# Reviewing nanobody variants against an archaeal heavy-metal-associated domain

The target was a heavy-metal-associated domain-containing protein from a Nitrososphaerales archaeon, possibly a single domain of a larger chain.

Target sequence: MVDLKEKQRIRVRIVGMDCYSCSLLLDRTLRRVKGIERVRVNYVLDTVFVEFDPSIISENDILQMIKKKTGYDAFINH

Starting nanobody: QVQLQESGGGLVQAGGSLRLSCAASGSISSRYIPGWYRQAPGKEREFVAAILLDGDTLYADSVKGRFTISRDNAKNTVYLQMNSLKPEDTAVYYCAVYYAGAGSYGYWGQGTQVTVSS

The site comprised the target's V15–C19 loop, a helical stretch from S21 to R32, and the helix end and loop at K68–Y72. It offered both hydrophobic surface and basic side chains.

All structures and binding outcomes here are computed predictions, with no experimental measurement behind them. Numbering is sequential along each chain, with no antibody scheme applied. Each variant was compared with the parent sequence, the best design up to that point.

## 1. L53→G

Binder L53, in CDR2, packed against target K69 and T70 and shared a backbone hydrogen bond with K69. With L53→G, the target was predicted to be held far more weakly, and the edit was dropped. No reliable bound arrangement emerged. Glycine probably sacrificed packing and loosened the backbone that paired with the target.

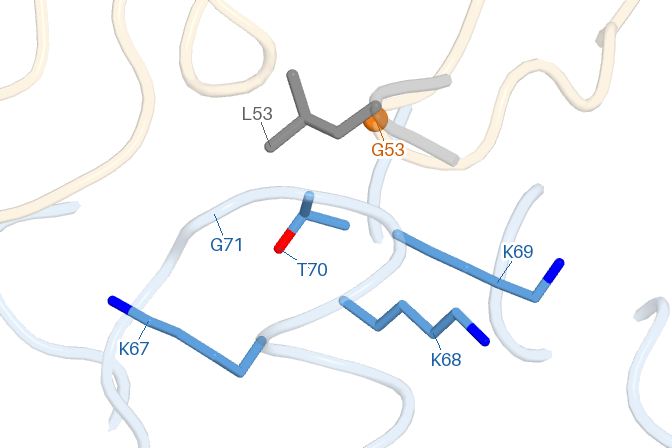
L53→G beside target K67–G71, with the old side chain gray, the new one orange and target residues blue. Here and below, any dashes link polar atoms that lie close in one sampled model; the text counts only contacts that most of the models share.

## 2. Y98→H

Binder Y98, in CDR3, rested on target C22, L25 and Y72. Predicted binding improved greatly with Y98→H, and this variant became the parent sequence.

Histidine packed against target S21 and C22 and hydrogen-bonded to S21. Binder S104 gained backbone contacts with target G16 and D18, although CDR2 lost two polar links to target R32. The smaller ring may have let CDR3 settle closer.

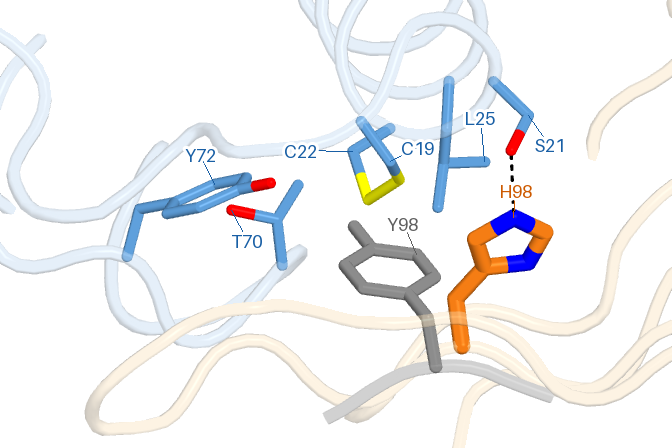
Y98→H near target S21, C22, L25 and Y72.

## 3. I33→V

Binder I33, in CDR1, lay against target L25 and T70. Introducing I33→V gave looser predicted binding, so isoleucine stayed. Valine reached only L25, suggesting that the extra carbon was needed to span both target residues.

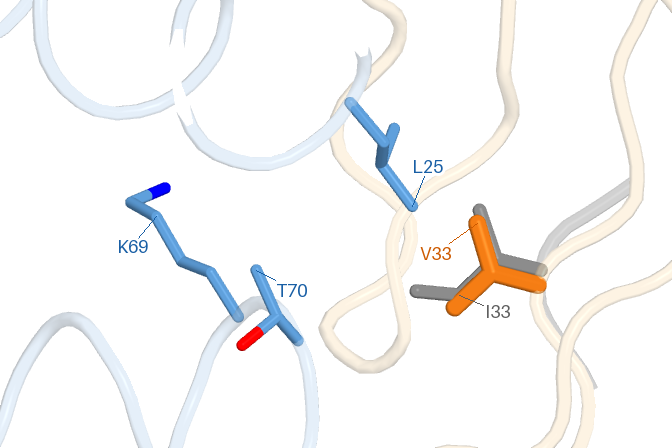
I33→V near target L25, K69 and T70.

## 4. L58→E and H98→Y

Binder L58, in CDR2, contacted target R28, T29 and R32, while H98 engaged target S21 and C22. The variant was predicted to bind far worse and was discarded. Its docking was too uncertain to interpret. Restoring tyrosine undid an earlier gain, so glutamate could not be judged separately.

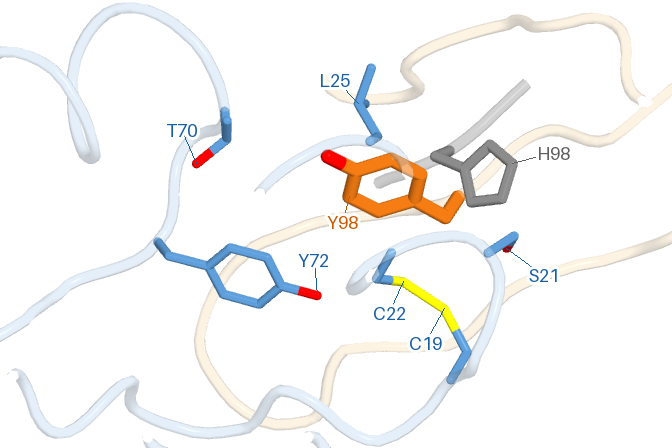
H98→Y near target S21, C22, L25 and Y72.

## 5. D54→G and G103→N

Binder D54, in CDR2, touched target K68 and formed a salt bridge with K69. G103, in CDR3, only grazed target D18. The variant's predicted grip was far looser, and neither edit was kept. No dependable complex was obtained. Losing the salt bridge was a plausible cause, though asparagine could also have distorted CDR3.

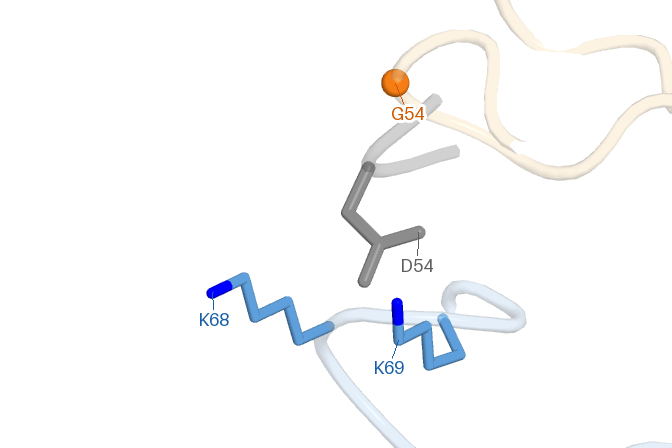
D54→G beside target K68 and K69.

## 6. L53→G and Y59→K

Binder L53 still lay on target K69 and T70, and the backbone of CDR2 residue Y59 hydrogen-bonded to target R32. Predicted binding was far worse than that of the parent sequence, which was retained. The model found no convincing placement. L53→G had done this alone, so little was learned about lysine.

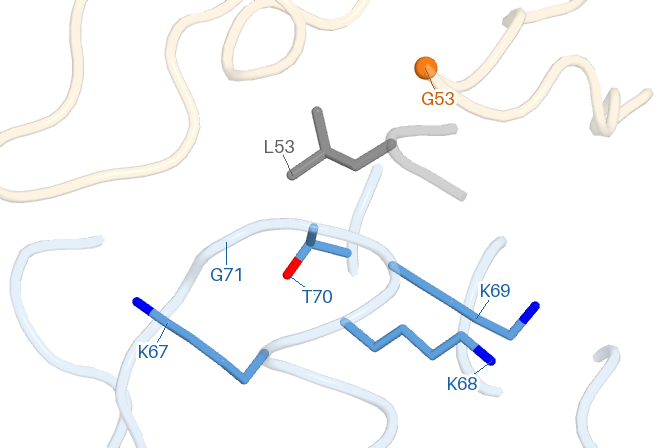
L53→G near target K67–G71, with the variant overlaid on the earlier design's pose.

## 7. H98→L and Y105→K

Binder H98 hydrogen-bonded to target S21 and touched C22, whereas Y105, in CDR3, had no persistent contact. With both edits, the target was predicted to be held about equally tightly, and the parent sequence stood.

Leucine packed on target S21 and C22 without the hydrogen bond, and lysine made no lasting contact. CDR2 regained its links to target R32, while binder S104 lost those to target G16. Being smaller than tyrosine may have mattered more at position 98 than hydrogen bonding.

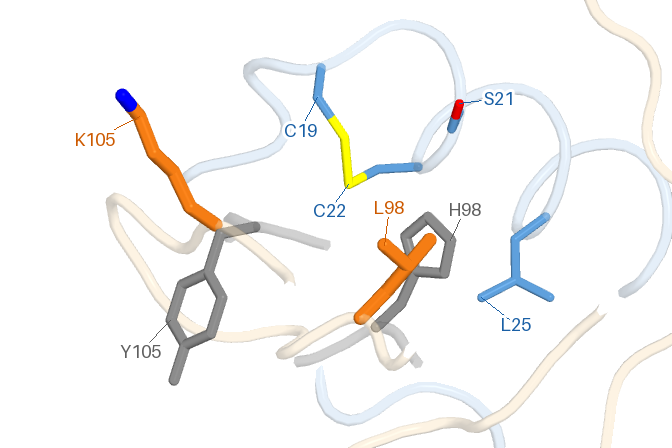
H98→L and Y105→K, with target C19, S21, C22 and L25.

## 8. L53→V and L58→D

Binder L53 sat against target K69 and T70, and L58 against target R28, T29 and R32. Predicted binding improved, and both edits entered the parent sequence.

Valine preserved leucine's contacts, and aspartate formed salt bridges with target R28 and R32. Binder D54 also gained a backbone hydrogen bond with target K68. Charge pairing was an attractive explanation, but this variant did not separate the two edits.

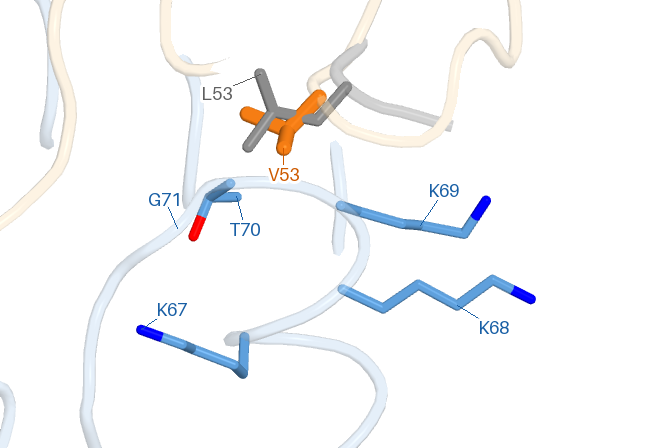
L53→V beside target K67–G71.

## 9. D54→E

Binder D54 now combined its backbone bond to target K68 with a salt bridge to K69 and packing on both. Introducing D54→E gave far looser predicted binding, so aspartate stayed. No trustworthy pose resulted. Since the charge was unchanged, aspartate's shorter reach or its influence on the CDR2 turn probably mattered.

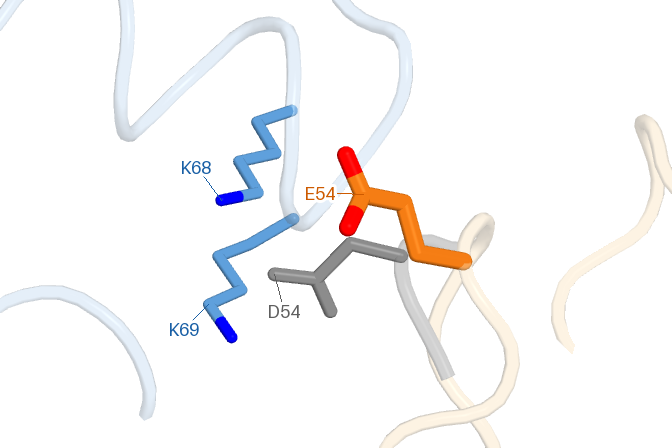
D54→E beside target K68 and K69.

## 10. A100→N and S104→V

In CDR3, A100 touched target T70 and Y72. Binder S104 hydrogen-bonded to target Y72 and the backbone of G16, D18 and C19. The variant was predicted to bind far worse and was set aside.

Asparagine lay on target G71 and Y72. Valine packed against target G16, M17, C22 and Y72 but kept only the backbone-to-backbone bond with G16. Losing serine's hydroxyl may have been costly, as may placing a polar amide at position 100.

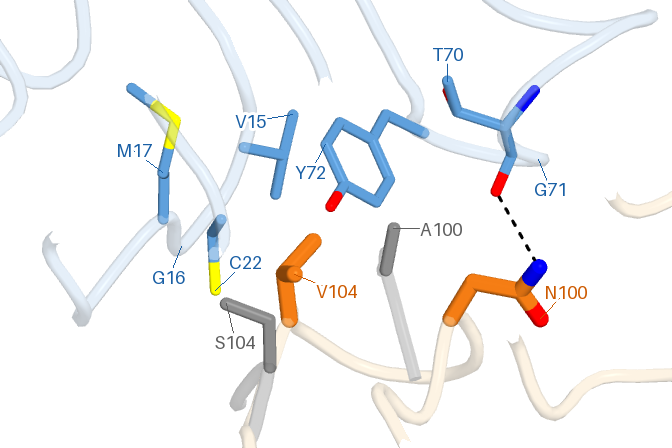
A100→N and S104→V among target V15–M17, C22 and T70–Y72.

## 11. L52→F

Binder L52, in CDR2, leaned on target K69. With L52→F, the predicted grip was far looser, and leucine was retained. Phenylalanine reached target L25 as well, but binder S104 lost contacts with target C19 and C22. The bulkier ring may have shifted the nanobody, though the contacts did not fully explain so large a loss.

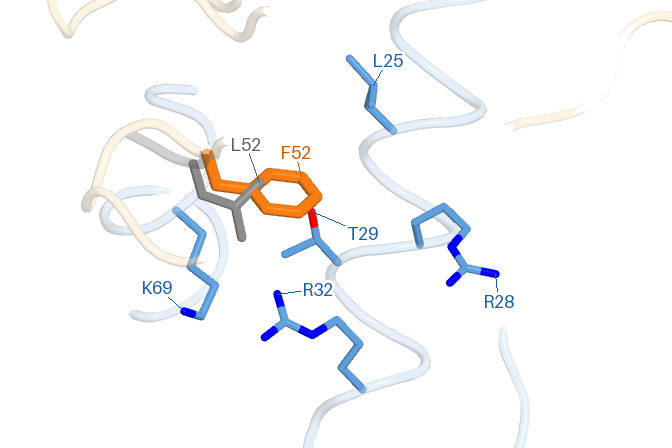
L52→F near target L25, R28, R32 and K69.

## 12. G101→E

Binder G101, in CDR3, skimmed target V15, G16, G71 and Y72. Predicted binding after G101→E was far worse, and the edit was rejected. Glutamate only brushed G16, and binder D54 lost its backbone bond to target K68. This close approach probably left little room for a side chain, or required glycine's flexibility.

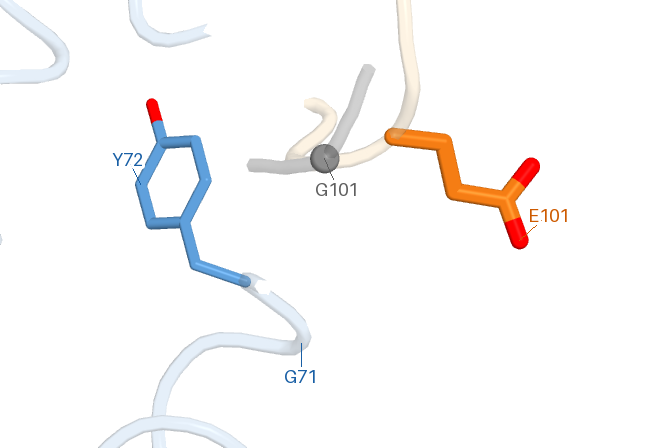
G101→E near target G71 and Y72.

## 13. A100→M and G106→D

Binder A100 contacted target T70 and Y72, while G106, in CDR3, scarcely reached target C19. With both edits, the target was predicted to be held more tightly, and this variant became the parent sequence.

Methionine extended across target C22, L25, L26, T70 and Y72 and made a backbone hydrogen bond with Y72. Aspartate packed on target C19, and binder R31 engaged target G71. A flexible, nonpolar side chain plausibly filled a hydrophobic recess, although neither edit was tested alone.

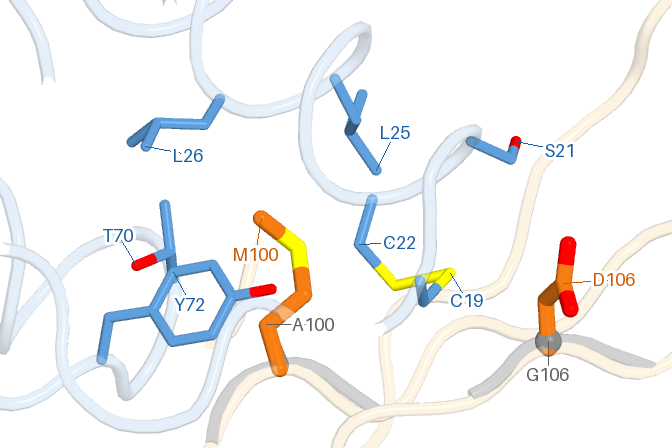
A100→M and G106→D among target C19, C22, L25, L26, T70 and Y72.

## 14. S104→A and Y105→N

Binder S104 held its hydrogen bonds to target G16, D18, C19 and Y72, and Y105 lightly touched target C19 and C22. Predicted binding deteriorated, and neither edit was carried forward.

Alanine merely grazed target D18, and asparagine made no stable contact. Binder A102 and G103 picked up hydrogen bonds to target G16 and D18, suggesting that CDR3 rearranged without fully replacing serine's network.

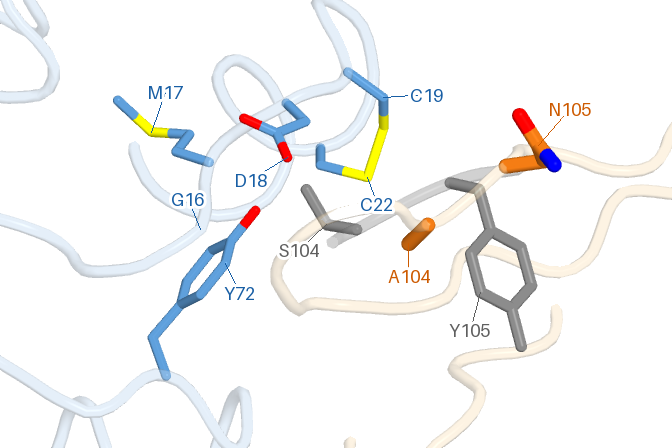
S104→A and Y105→N near target G16–C19, C22 and Y72.

## 15. R31→N and Y59→Q

Binder R31, in CDR1, packed on target G71 and hydrogen-bonded to its backbone. The backbone of binder Y59 now bonded to target R28. Introducing both edits left predicted binding about steady, and the parent sequence was unchanged.

Asparagine lost the G71 contacts, which therefore appeared dispensable. Glutamine kept the R28 bond, as expected for an interaction made through the backbone.

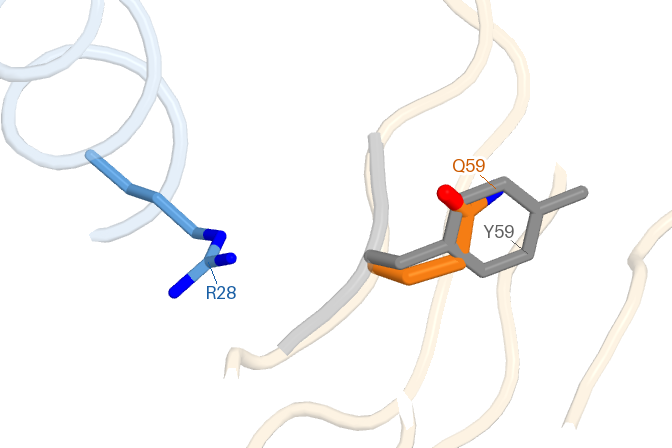
Y59→Q beside target R28.

## 16. Y99→H and S104→R

Binder Y99, in CDR3, had marginal contact with target C22, while S104 bonded to the target's G16–C19 loop and Y72. The variant was predicted to bind far worse and was dropped.

Histidine remained marginal, and arginine only brushed target D18, forming no salt bridge. Binder R31 and I33 also lost contacts. Arginine was probably too large for serine's niche, though histidine may have contributed.

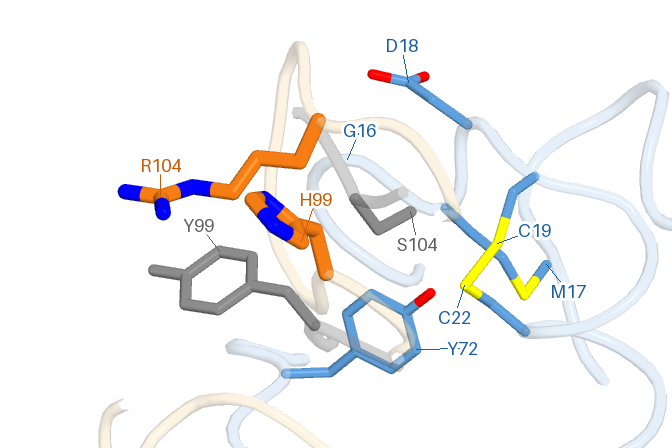
Y99→H and S104→R near target G16–C19, C22 and Y72.

## 17. D58→S

Binder D58 formed salt bridges with target R28 and R32. With D58→S, the predicted grip was looser, so aspartate stayed. Serine hardly reached either arginine. This single edit supported the inference that the carboxylate contributed to binding.

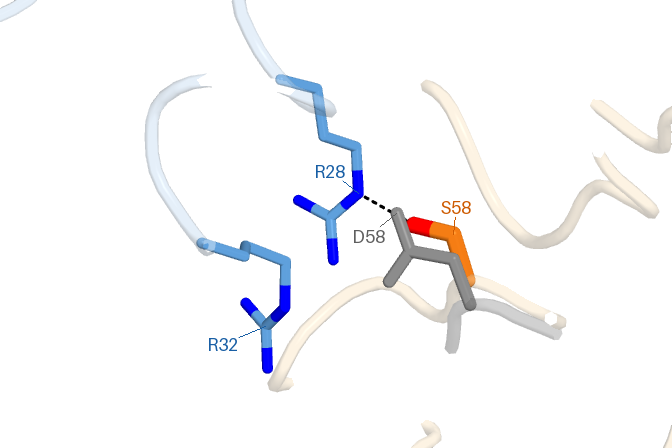
D58→S beside target R28 and R32.

## 18. L52→G and G101→F

Binder L52 packed on target K69, and G101 passed close to target V15, G16, G71 and Y72. Predicted binding was far worse than that of the parent sequence, and both edits were discarded. No credible complex emerged. Lost packing at position 52, crowding at position 101, or both could have been responsible.

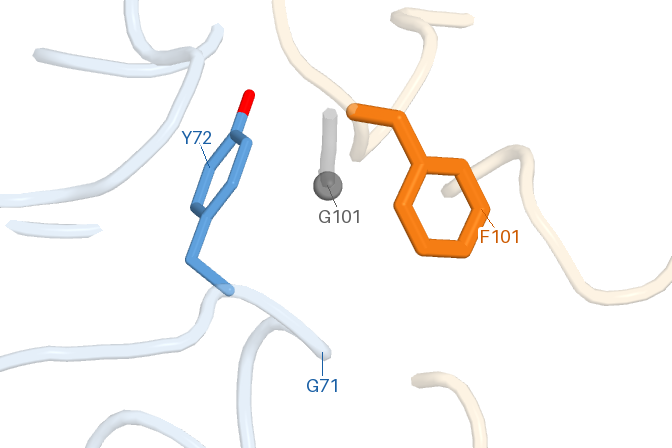
G101→F near target G71 and Y72.

## What the predictions favored

The best design was variant 13, carrying L53→V, L58→D, Y98→H, A100→M and G106→D. It was predicted to bind far better than the starting nanobody, with a confidently modelled interface.

Final sequence: QVQLQESGGGLVQAGGSLRLSCAASGSISSRYIPGWYRQAPGKEREFVAAILVDGDTDYADSVKGRFTISRDNAKNTVYLQMNSLKPEDTAVYYCAVHYMGAGSYDYWGQGTQVTVSS

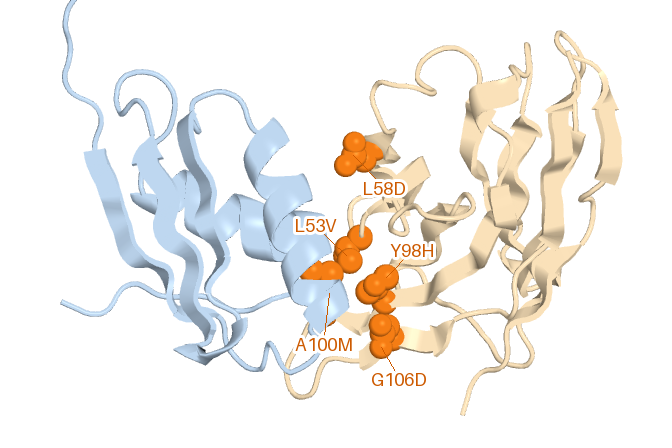
The final complex, with the target pale blue, the binder pale orange and side chains that differ from the start as orange spheres.

Against the target's basic surface, the predictions favored aspartates in CDR2: D54 facing target K69, and D58 facing target R28 and R32. They also favored aliphatic packing from binder I33, L52 and valine or leucine at 53, around target L25, K69 and T70.

In CDR3, they favored histidine, or possibly leucine, at 98 against target S21 and C22. Methionine at 100 suited the hydrophobic recess, with its gain shared with D106. Glycine at 101 and serine at 104 suited the close approach to the target's loops.

The predictions argued against glycine at binder position 53, glutamate at 54 or 101, phenylalanine at 52, tyrosine at 98, valine at 33 and serine at 58. Every variant replacing S104 also fared worse, though always with a second edit. Binder positions 31 and 59 appeared more forgiving.